Side-chain edits in a minibinder against an Acidimicrobiaceae metallo-beta-lactamase domain-containing protein

Target sequence: MTDQHINIGDVSVARIEESYGPSFLADMLMPSWDASVRDDHGPDTIAQFVEPKTDLALMSIHTWVVRTPQSTILVDTCNGNHKERSMEEMAMLNTDWLERLVASGIQPDEVDAVVCTHIHLDHVGWNTNLVNGEWLPTFPNATYYTNKTEYEFWNPSETDQTGLEFNANVFDDSILPVFDRGLVELWDGDG

Starting binder, 63 residues: MREISPLDAFHVTVVFVREDGGNPTLYIYTYTFFFDGDDGRFRPRFRPRPLVFPELNRLLRRR

This is the structural model for those sequences.
């Protein structure tokens, strides 16, 4: 998927893509999807979003990067590498997302803030990286903004995780290591 | 027969920056789509409220 960015004054907004590809059926994601959509909007246009032969929606898993000359903010951190996940597609990944971030001109130690919009496997994964068997903060100088209600819900010490196995291990490998190092700021409310 | 998804929900995040009087403000919208087992489709939460952080806005305004 192409990298796209915009500038609003001194602020730039861009994406760093971890993965792009087929996902759920378009019918599952879009209530108004049917076969006529391709004819109505043009097959070549629709092929950018829904795979022609499978009707699978093409989805990007990416981080939003918000920069000024003095500050770097990340919004969501994708799946991450080497994570133990119940969803096979997301388990033990080995993507080049971090290399892409660095190639875009962002060093991990210069990131000022990470916004964790949800504590889900595909939004917090690069909060940590596996180094010699230990989960360490990928962005050691960042403040990680995490919703207080989500934190309490996904913390196995506070809330029973029965029936939530799709998200197993995420708190322990992607939130707790940054929290234990004093890097997390919790916010209240829905936003 | 209901369809089963391995996910109860998925989220889509949209980032928006607006300059109000020359001061940038970061707005983060998160759309949540819940899986409805009765019809096998994801359904959106309507009218998400944006996330706005004073702390992040200070970072955007740092000179």
């Amino acid at each position: 998927m192409t990298d796209q960015h915009i500038n609003i004054g001194d602020v730039s907004v861009a994406r760093i893509e971890e993965s792009y590809g087929p996902s759920f059926l378009a019918d599952m994601l879009m209530p108004s999807w049917d076969a006529s959509v391709r004819d109505d909007h043009g097959p070549d246009t629709i092929a950018q979003f829904v795979e022609p032969k499978t009707d699978l929606a093409l989805m990007s898993i990416h981080t939003w990067v918000v920069r000024t000359p003095q500050s770097t903010i990340l919004v969501d951190t994708c799946n991450g590498n080497h994570k133990e996940r119940s969803m096979e597609e997301m388990a033990m990944l080995n993507t080049d997302w971090l290399e892409r971030l660095v190639a875009s001109g962002i060093q991990p130690d210069e990131v000022d803030a990470v916004v964790c919009t949800h504590i889900h496997l595909d939004h917090v994964g690069w909060n940590t990286n596996l180094v010699n068997g230990e989960w360490l903060p990928t962005f050691p100088n960042a403040t990680y903004y995490t919703n207080k209600t989500e934190y309490e819900f996904w913390n196995p010490s506070e809330t029973d995780q029965t029936g939530l196995e799709f998200n197993a291990n995420v708190f322990d490998d992607s939130i707790l290591p940054v929290f234990d190092r004093g890097l997390v700021e919790l916010w209240d409310g829905d936003g | 027969m209901r369809e089963i998804s391995p996910l109860d929900a998925f989220h889509v995040t949209v980032v928006f920056v607006r300059e109000d009087g020359g001061n940038p403000t970061l707005y983060i919208y998160t759309y949540t789509f819940f899986f409805d087992g009765d019809d096998g489709r994801f359904r959106p939460r309507f009218r998400p409220r944006p996330l706005v952080f004073p702390e992040l806005n200070r970072l955007l305004r740092r000179r």

The target is a metallo-beta-lactamase domain-containing protein from an Acidimicrobiaceae bacterium, possibly a single domain of it. The binder's first two strands cross a hydrophobic surface that includes target Ile8, Val11, Trp64, Ile73, Val75 and Val115, and reach a polar patch around target His118. Its third strand meets target Phe24, Met28 and Leu29, while its helix and the preceding loop cover target Ile73, Tyr145 and Trp187. All structures and binding effects here are model predictions, and experiments might show otherwise. Each step edits the baseline, meaning the best design so far.

Step 1. Should F42M be made, recognition of the target is predicted to deteriorate sharply. In the binder's third strand, Phe42 rests against target Phe24, Met28 and Leu29 and shares a backbone hydrogen bond with Met28. The methionine variant cannot be placed reliably on the target, suggesting that a flexible chain is a poor substitute for the broad, rigid ring. Phe42 stays.

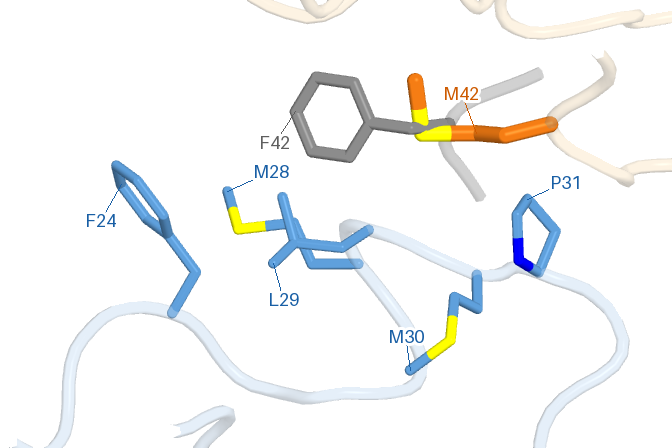
F42M, with the old side chain in gray, the new one in orange, and target Phe24, Met28, Leu29, Met30 and Pro31 in blue. In every panel, a dashed line is a polar contact in that particular model; only those that persist from model to model count as bonds in the text.

Step 2. The E19K edit leaves predicted affinity about the same. Glu19, in the binder's first strand, lies against target Ile8. Lysine only grazes target Ile8 and Gly9, and binder Leu26 loses its contact with target Val66. The sign of the charge here appears to matter little, and the edit is not kept.

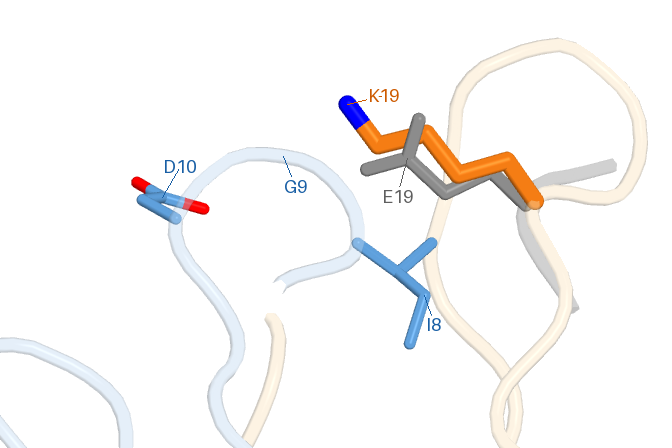
E19K near target Ile8, Gly9 and Asp10.

Step 3. With I28V applied, modelled binding is greatly reduced. Ile28, in the binder's second strand, meets target Val75 and Val115. Valine keeps the branched shape that suits a strand but is one carbon smaller, and no dependable bound arrangement emerges. The full reach of isoleucine may be needed to fill this space, and it is retained.

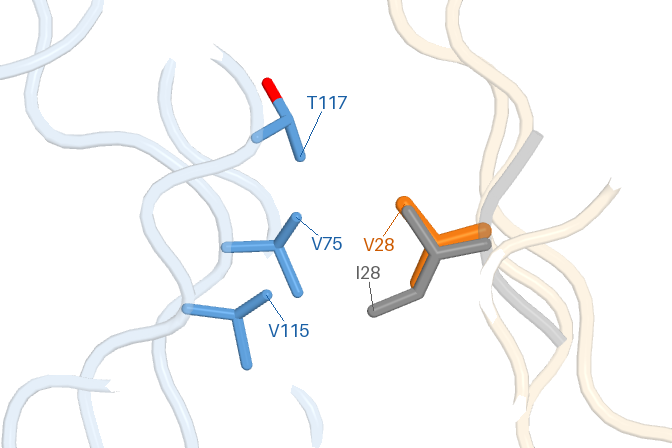
I28V beside target Val75, Val115 and Thr117.

Step 4. Should L60E be made, recognition is expected to deteriorate severely. Leu60 of the binder helix contacts target Ile73, whereas the position of the glutamate variant on the target is uncertain. A likely reason is the cost of stripping water from a carboxylate to set it against a nonpolar side chain. The baseline stands.

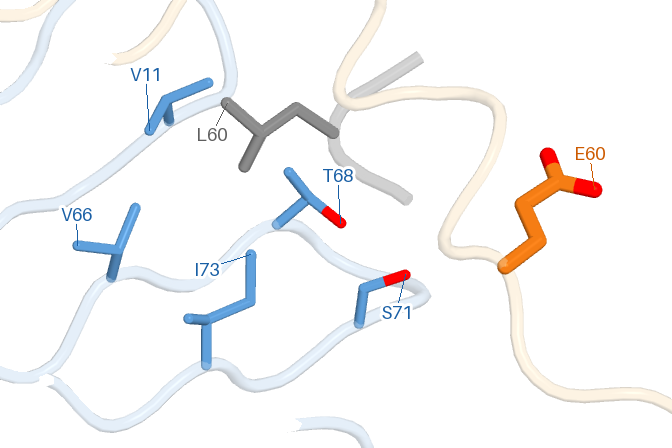
L60E, laid onto the earlier pose, with target Val66, Thr68 and Ile73.

Step 5. The L26W/R41L pair heavily compromises predicted affinity. Binder Leu26, in the second strand, touches target Val66 and Ile73. Binder Arg41, in the third, lies along target Asp27 and Met28 and hydrogen-bonds to the Asp27 backbone. The variant yields no convincing complex. Tryptophan may be too bulky, and a leucine side chain cannot donate that bond, but the two effects are not separated. Neither edit is kept.

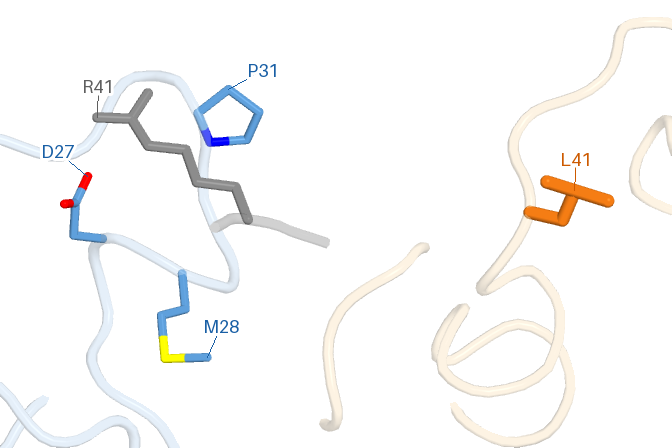
R41L, laid onto the earlier pose, with target Asp27, Met28 and Pro31.

Step 6. With T30Q applied, binding is predicted to be much weaker. Thr30, in the binder's second strand, sits against target His118, and with glutamine the binding mode becomes unclear. A short, branched residue probably suits both the strand and the space beside the histidine better than a long, flexible amide. Thr30 remains.

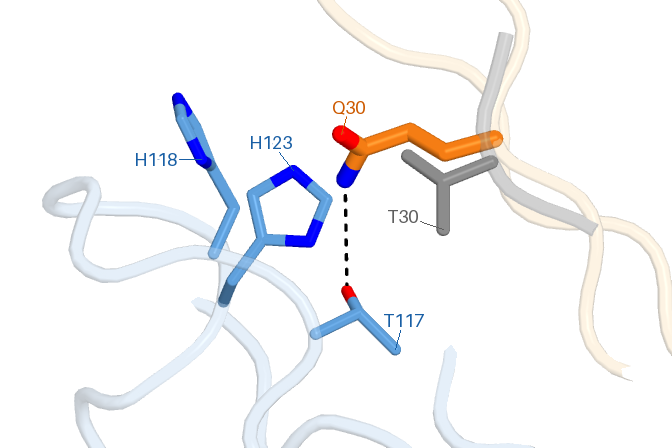
T30Q near target Thr117, His118 and His123.

Step 7. Should F42I be made, computed recognition deteriorates steeply. The contacts of binder Phe42 with target Phe24, Met28 and Leu29 again give way to an uncertain placement. Since methionine and isoleucine are both nonpolar, this patch seems to need the size or flatness of the ring as well as its hydrophobicity. The edit is dropped.

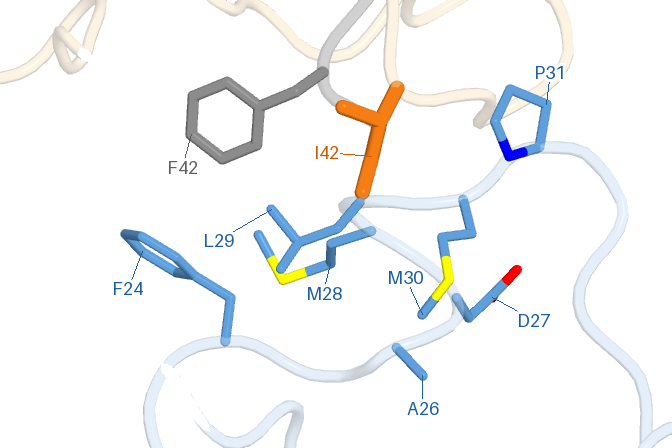
F42I, laid onto the earlier pose, with target Phe24 and Ala26 through Pro31.

Step 8. The E19Q edit boosts predicted affinity. Binder Gln19 keeps the contact that glutamate makes with target Ile8 and adds a hydrogen bond to that residue's backbone. An amide can donate a hydrogen bond where a carboxylate cannot, which plausibly explains the gain. Lysine is also a donor but forms no such bond in step 2, so length and geometry probably count too. E19Q enters the baseline.

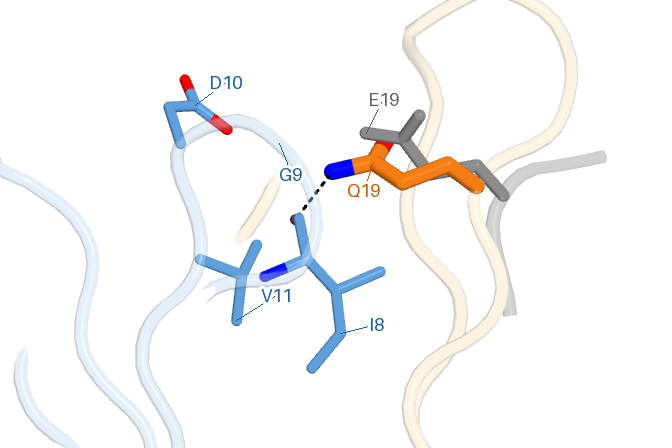
E19Q beside target Ile8, Gly9, Asp10 and Val11.

Step 9. With L51N/R62F applied, expected binding is greatly reduced. These binder residues occupy the loops on either side of the helix, where Leu51 contacts target Trp187 and Arg62 contacts target Gln70 in the current baseline. The variant has no well-defined bound position. Asparagine may cover the tryptophan poorly, and phenylalanine may be ill suited to polar surroundings, although either edit could dominate. Both are discarded.

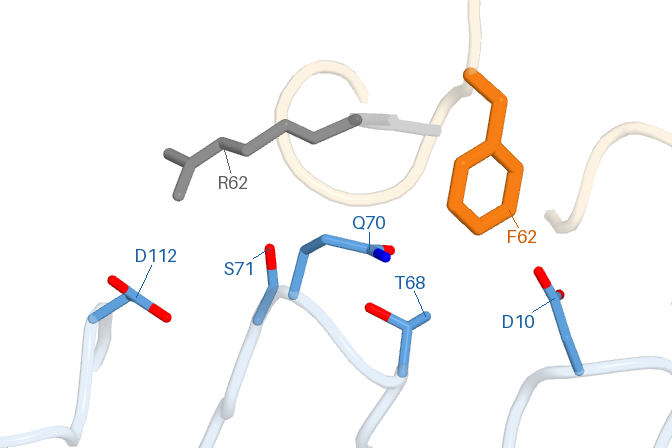
R62F, laid onto the earlier pose, with target Gln70, Ser71 and Asp112.

Step 10. Should E55R be made, recognition is predicted to deteriorate sharply. Glu55, in the binder helix, leans on target Tyr145, and the arginine variant gives no trustworthy complex. The longer side chain or reversed charge could disturb either the interface or the helix, but the original contact does not explain so large a loss. Glu55 stays.

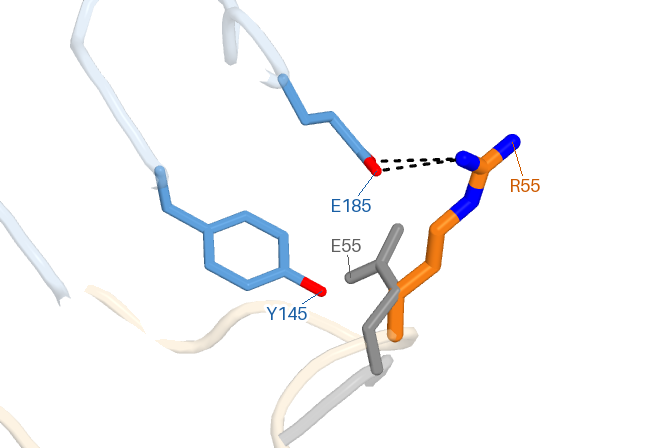
E55R near target Tyr145 and Glu185.

Step 11. The G37P edit raises modelled affinity. Binder position 37 lies in a loop, and neither glycine nor proline makes lasting contact with the target, so contacts do not account for the gain. Proline restricts the backbone and may help hold the neighbouring strands in their bound arrangement. G37P joins E19Q in the baseline.

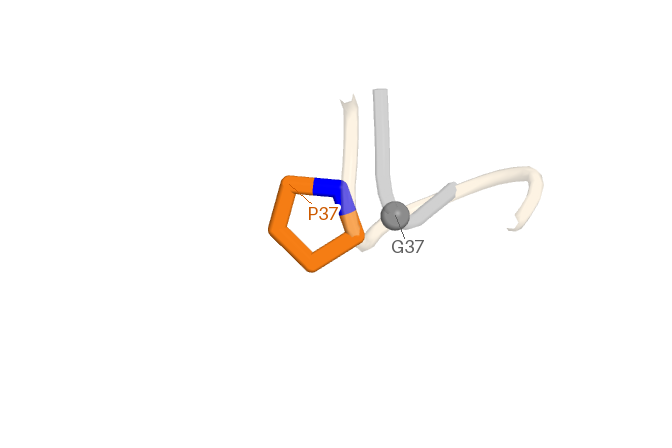
G37P, with no target residue close enough to be drawn.

Step 12. With F10L/F35V applied, predicted binding is reduced. In the binder's first strand, Phe10 touches target Phe24, Leu29 and Met59, of which leucine retains only Met59. In its second strand, Phe35 touches target Met28, whereas valine makes no consistent contact. Binder Leu7 also loses target Phe166. The smaller side chains apparently leave this hydrophobic region less well covered, though the share of each edit is unknown. Both phenylalanines are retained.

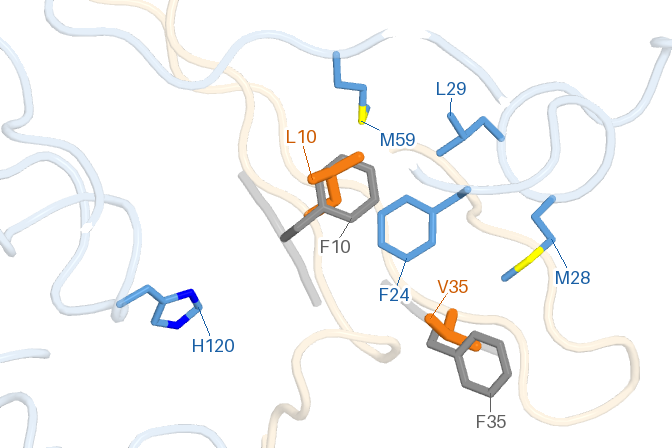
F10L/F35V with target Phe24, Met28, Leu29, Met59 and His120.

Step 13. Should L51A be made, recognition is expected to deteriorate greatly. Leu51, in the loop before the binder helix, rests on target Trp187, while alanine merely brushes target Gly191. Binder Leu56 gains target Val115, but binder Leu7 and Phe53 lose target Met87 and Tyr145, respectively. A sizeable nonpolar residue at position 51 seems to anchor the loop, a reading also consistent with step 9. The baseline is unchanged.

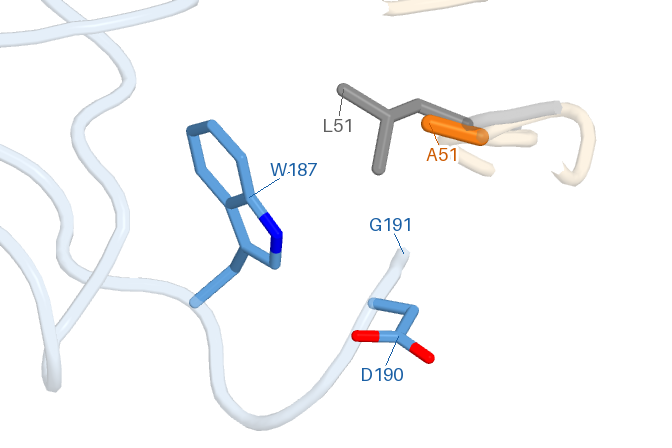
L51A near target Trp187, Asp190 and Gly191.

Step 14. The V15L/F53W pair severely compromises computed affinity. Both larger binder residues keep their partners: target Trp64 and Val75 for position 15 in the first strand, and target Val115, Tyr145 and Trp187 for loop position 53. Elsewhere, binder Arg49 and Leu56 gain target Asp190 and Val115, respectively. However, binder Thr13 loses its hydrogen bond to target Thr117, and binder Leu7 and Leu26 part from target Met87 and Ile73. Extra bulk at either edited position may shift the strands out of their close fit. Neither edit is carried forward.

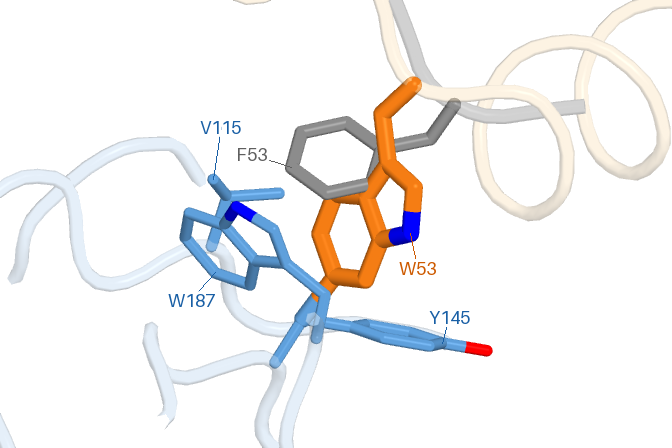
F53W against target Val115, Tyr145 and Trp187.

Step 15. With F16R/R45P applied, predicted binding is enhanced. Binder position 16 is in the first strand and position 45 is in a loop. Neither engages the target consistently before or after editing, so the contacts offer no explanation. Arginine may suit a strand face turned away from the target, and proline may stiffen the loop, but neither can be credited alone. Both enter the baseline.

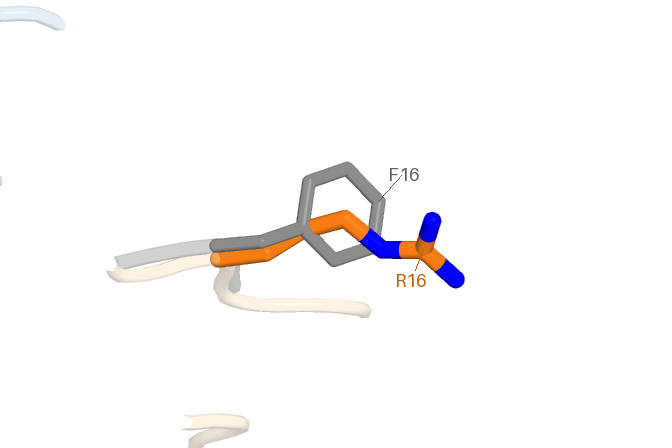
F16R, with no target residue near enough to be shown.

Step 16. Should I4L be made, recognition is predicted to continue essentially unaltered. Neither isomer holds a contact with the target from this loop near the binder's N-terminus. Binder His11 loses its hydrogen bond to target His118, apparently at little cost. The baseline keeps Ile4.

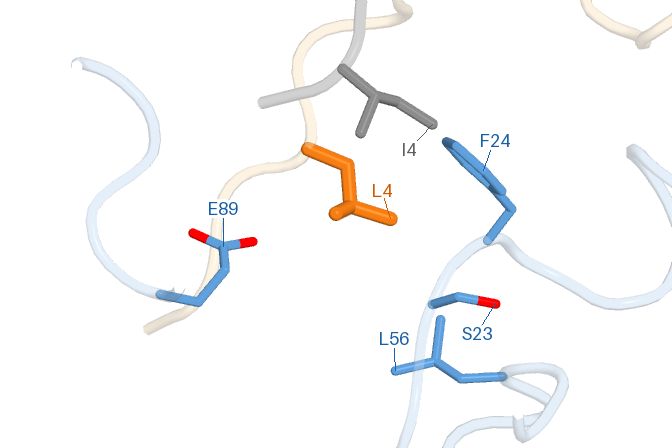
I4L, with the old binder laid onto the new pose, near target Ser23, Phe24, Leu56 and Glu89.

Step 17. The V15T/L60M pair strongly compromises predicted affinity. In the binder's first strand, threonine keeps the contact of Val15 with target Trp64 but loses target Val75. In the helix, binder Leu60 by now contacts target Val66, Thr68 and Ile73, whereas methionine only skims target Asp112. Binder His11 switches its hydrogen bond from target His118 to His120, and binder Leu59 gains target Tyr145. As in step 14, binder Thr13 loses its bond to target Thr117 and binder Leu26 loses target Ile73. A hydroxyl in nonpolar surroundings, a less well seated helix, or both could be responsible. The pair is not adopted.

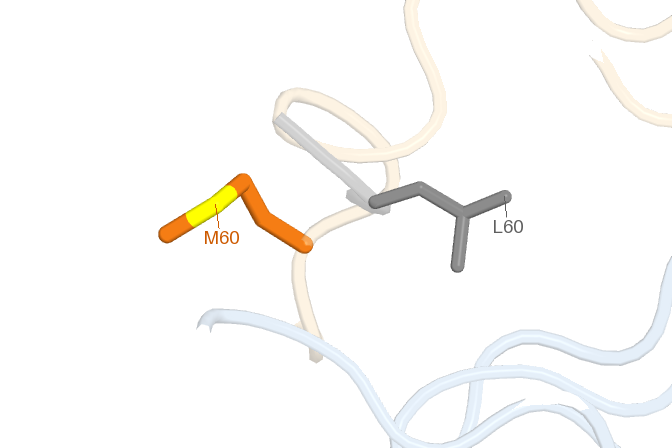
L60M, with the old binder laid onto the new pose and no target residue close enough to be drawn.

The best design is the baseline from step 15, F16R/E19Q/G37P/R45P. It is predicted to bind far better than the starting design, and its interface is modelled with confidence.

Final binder: MREISPLDAFHVTVVRVRQDGGNPTLYIYTYTFFFDPDDGRFRPPFRPRPLVFPELNRLLRRR

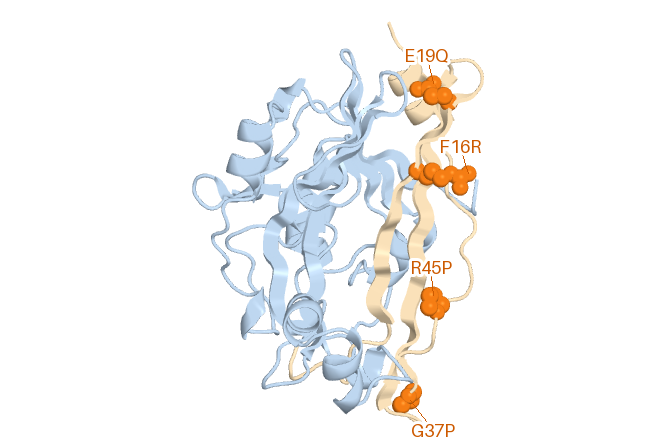
The whole final complex, with the target in pale blue, the binder in pale orange and the side chains that differ from the start as orange spheres.

Against this target, the predictions favor closely fitted nonpolar side chains along the binder's strands. Binder Val15 and Ile28 cover target Trp64, Val75 and Val115, flanked by binder Val17, Pro24 and Leu26. Phenylalanine is preferred around target Phe24, Met28 and Leu29, most clearly at binder position 42 and, on the evidence of a paired edit, at 10 or 35. Binder Leu51 and Phe53 supply hydrophobic cover for target Trp187, as do binder Leu56, Leu59 and Leu60 for target Ile73.

The favored polar residues have specific partners. Binder Gln19 bonds to the backbone of target Ile8, binder Thr13 bonds to target Asp76 and Thr117, and binder His11 and the compact Thr30 meet target His118. In the final model, binder Arg41 and Arg62 form salt bridges with target Asp27 and Asp112, respectively. Away from the interface, the predictions favor binder Pro37, and Arg16 together with Pro45.

On the binder, the predictions disfavor shortening Ile28 or Leu51, removing the ring of Phe42, lengthening Thr30 to glutamine and placing glutamate at 60. They also disfavor arginine at 55, even though Glu55 is not among the final contacts. Added bulk at 15, 26 or 53, threonine at 15, methionine at 60 and nonpolar replacements for Arg41 or Arg62 warrant caution, although each is tested only alongside another edit.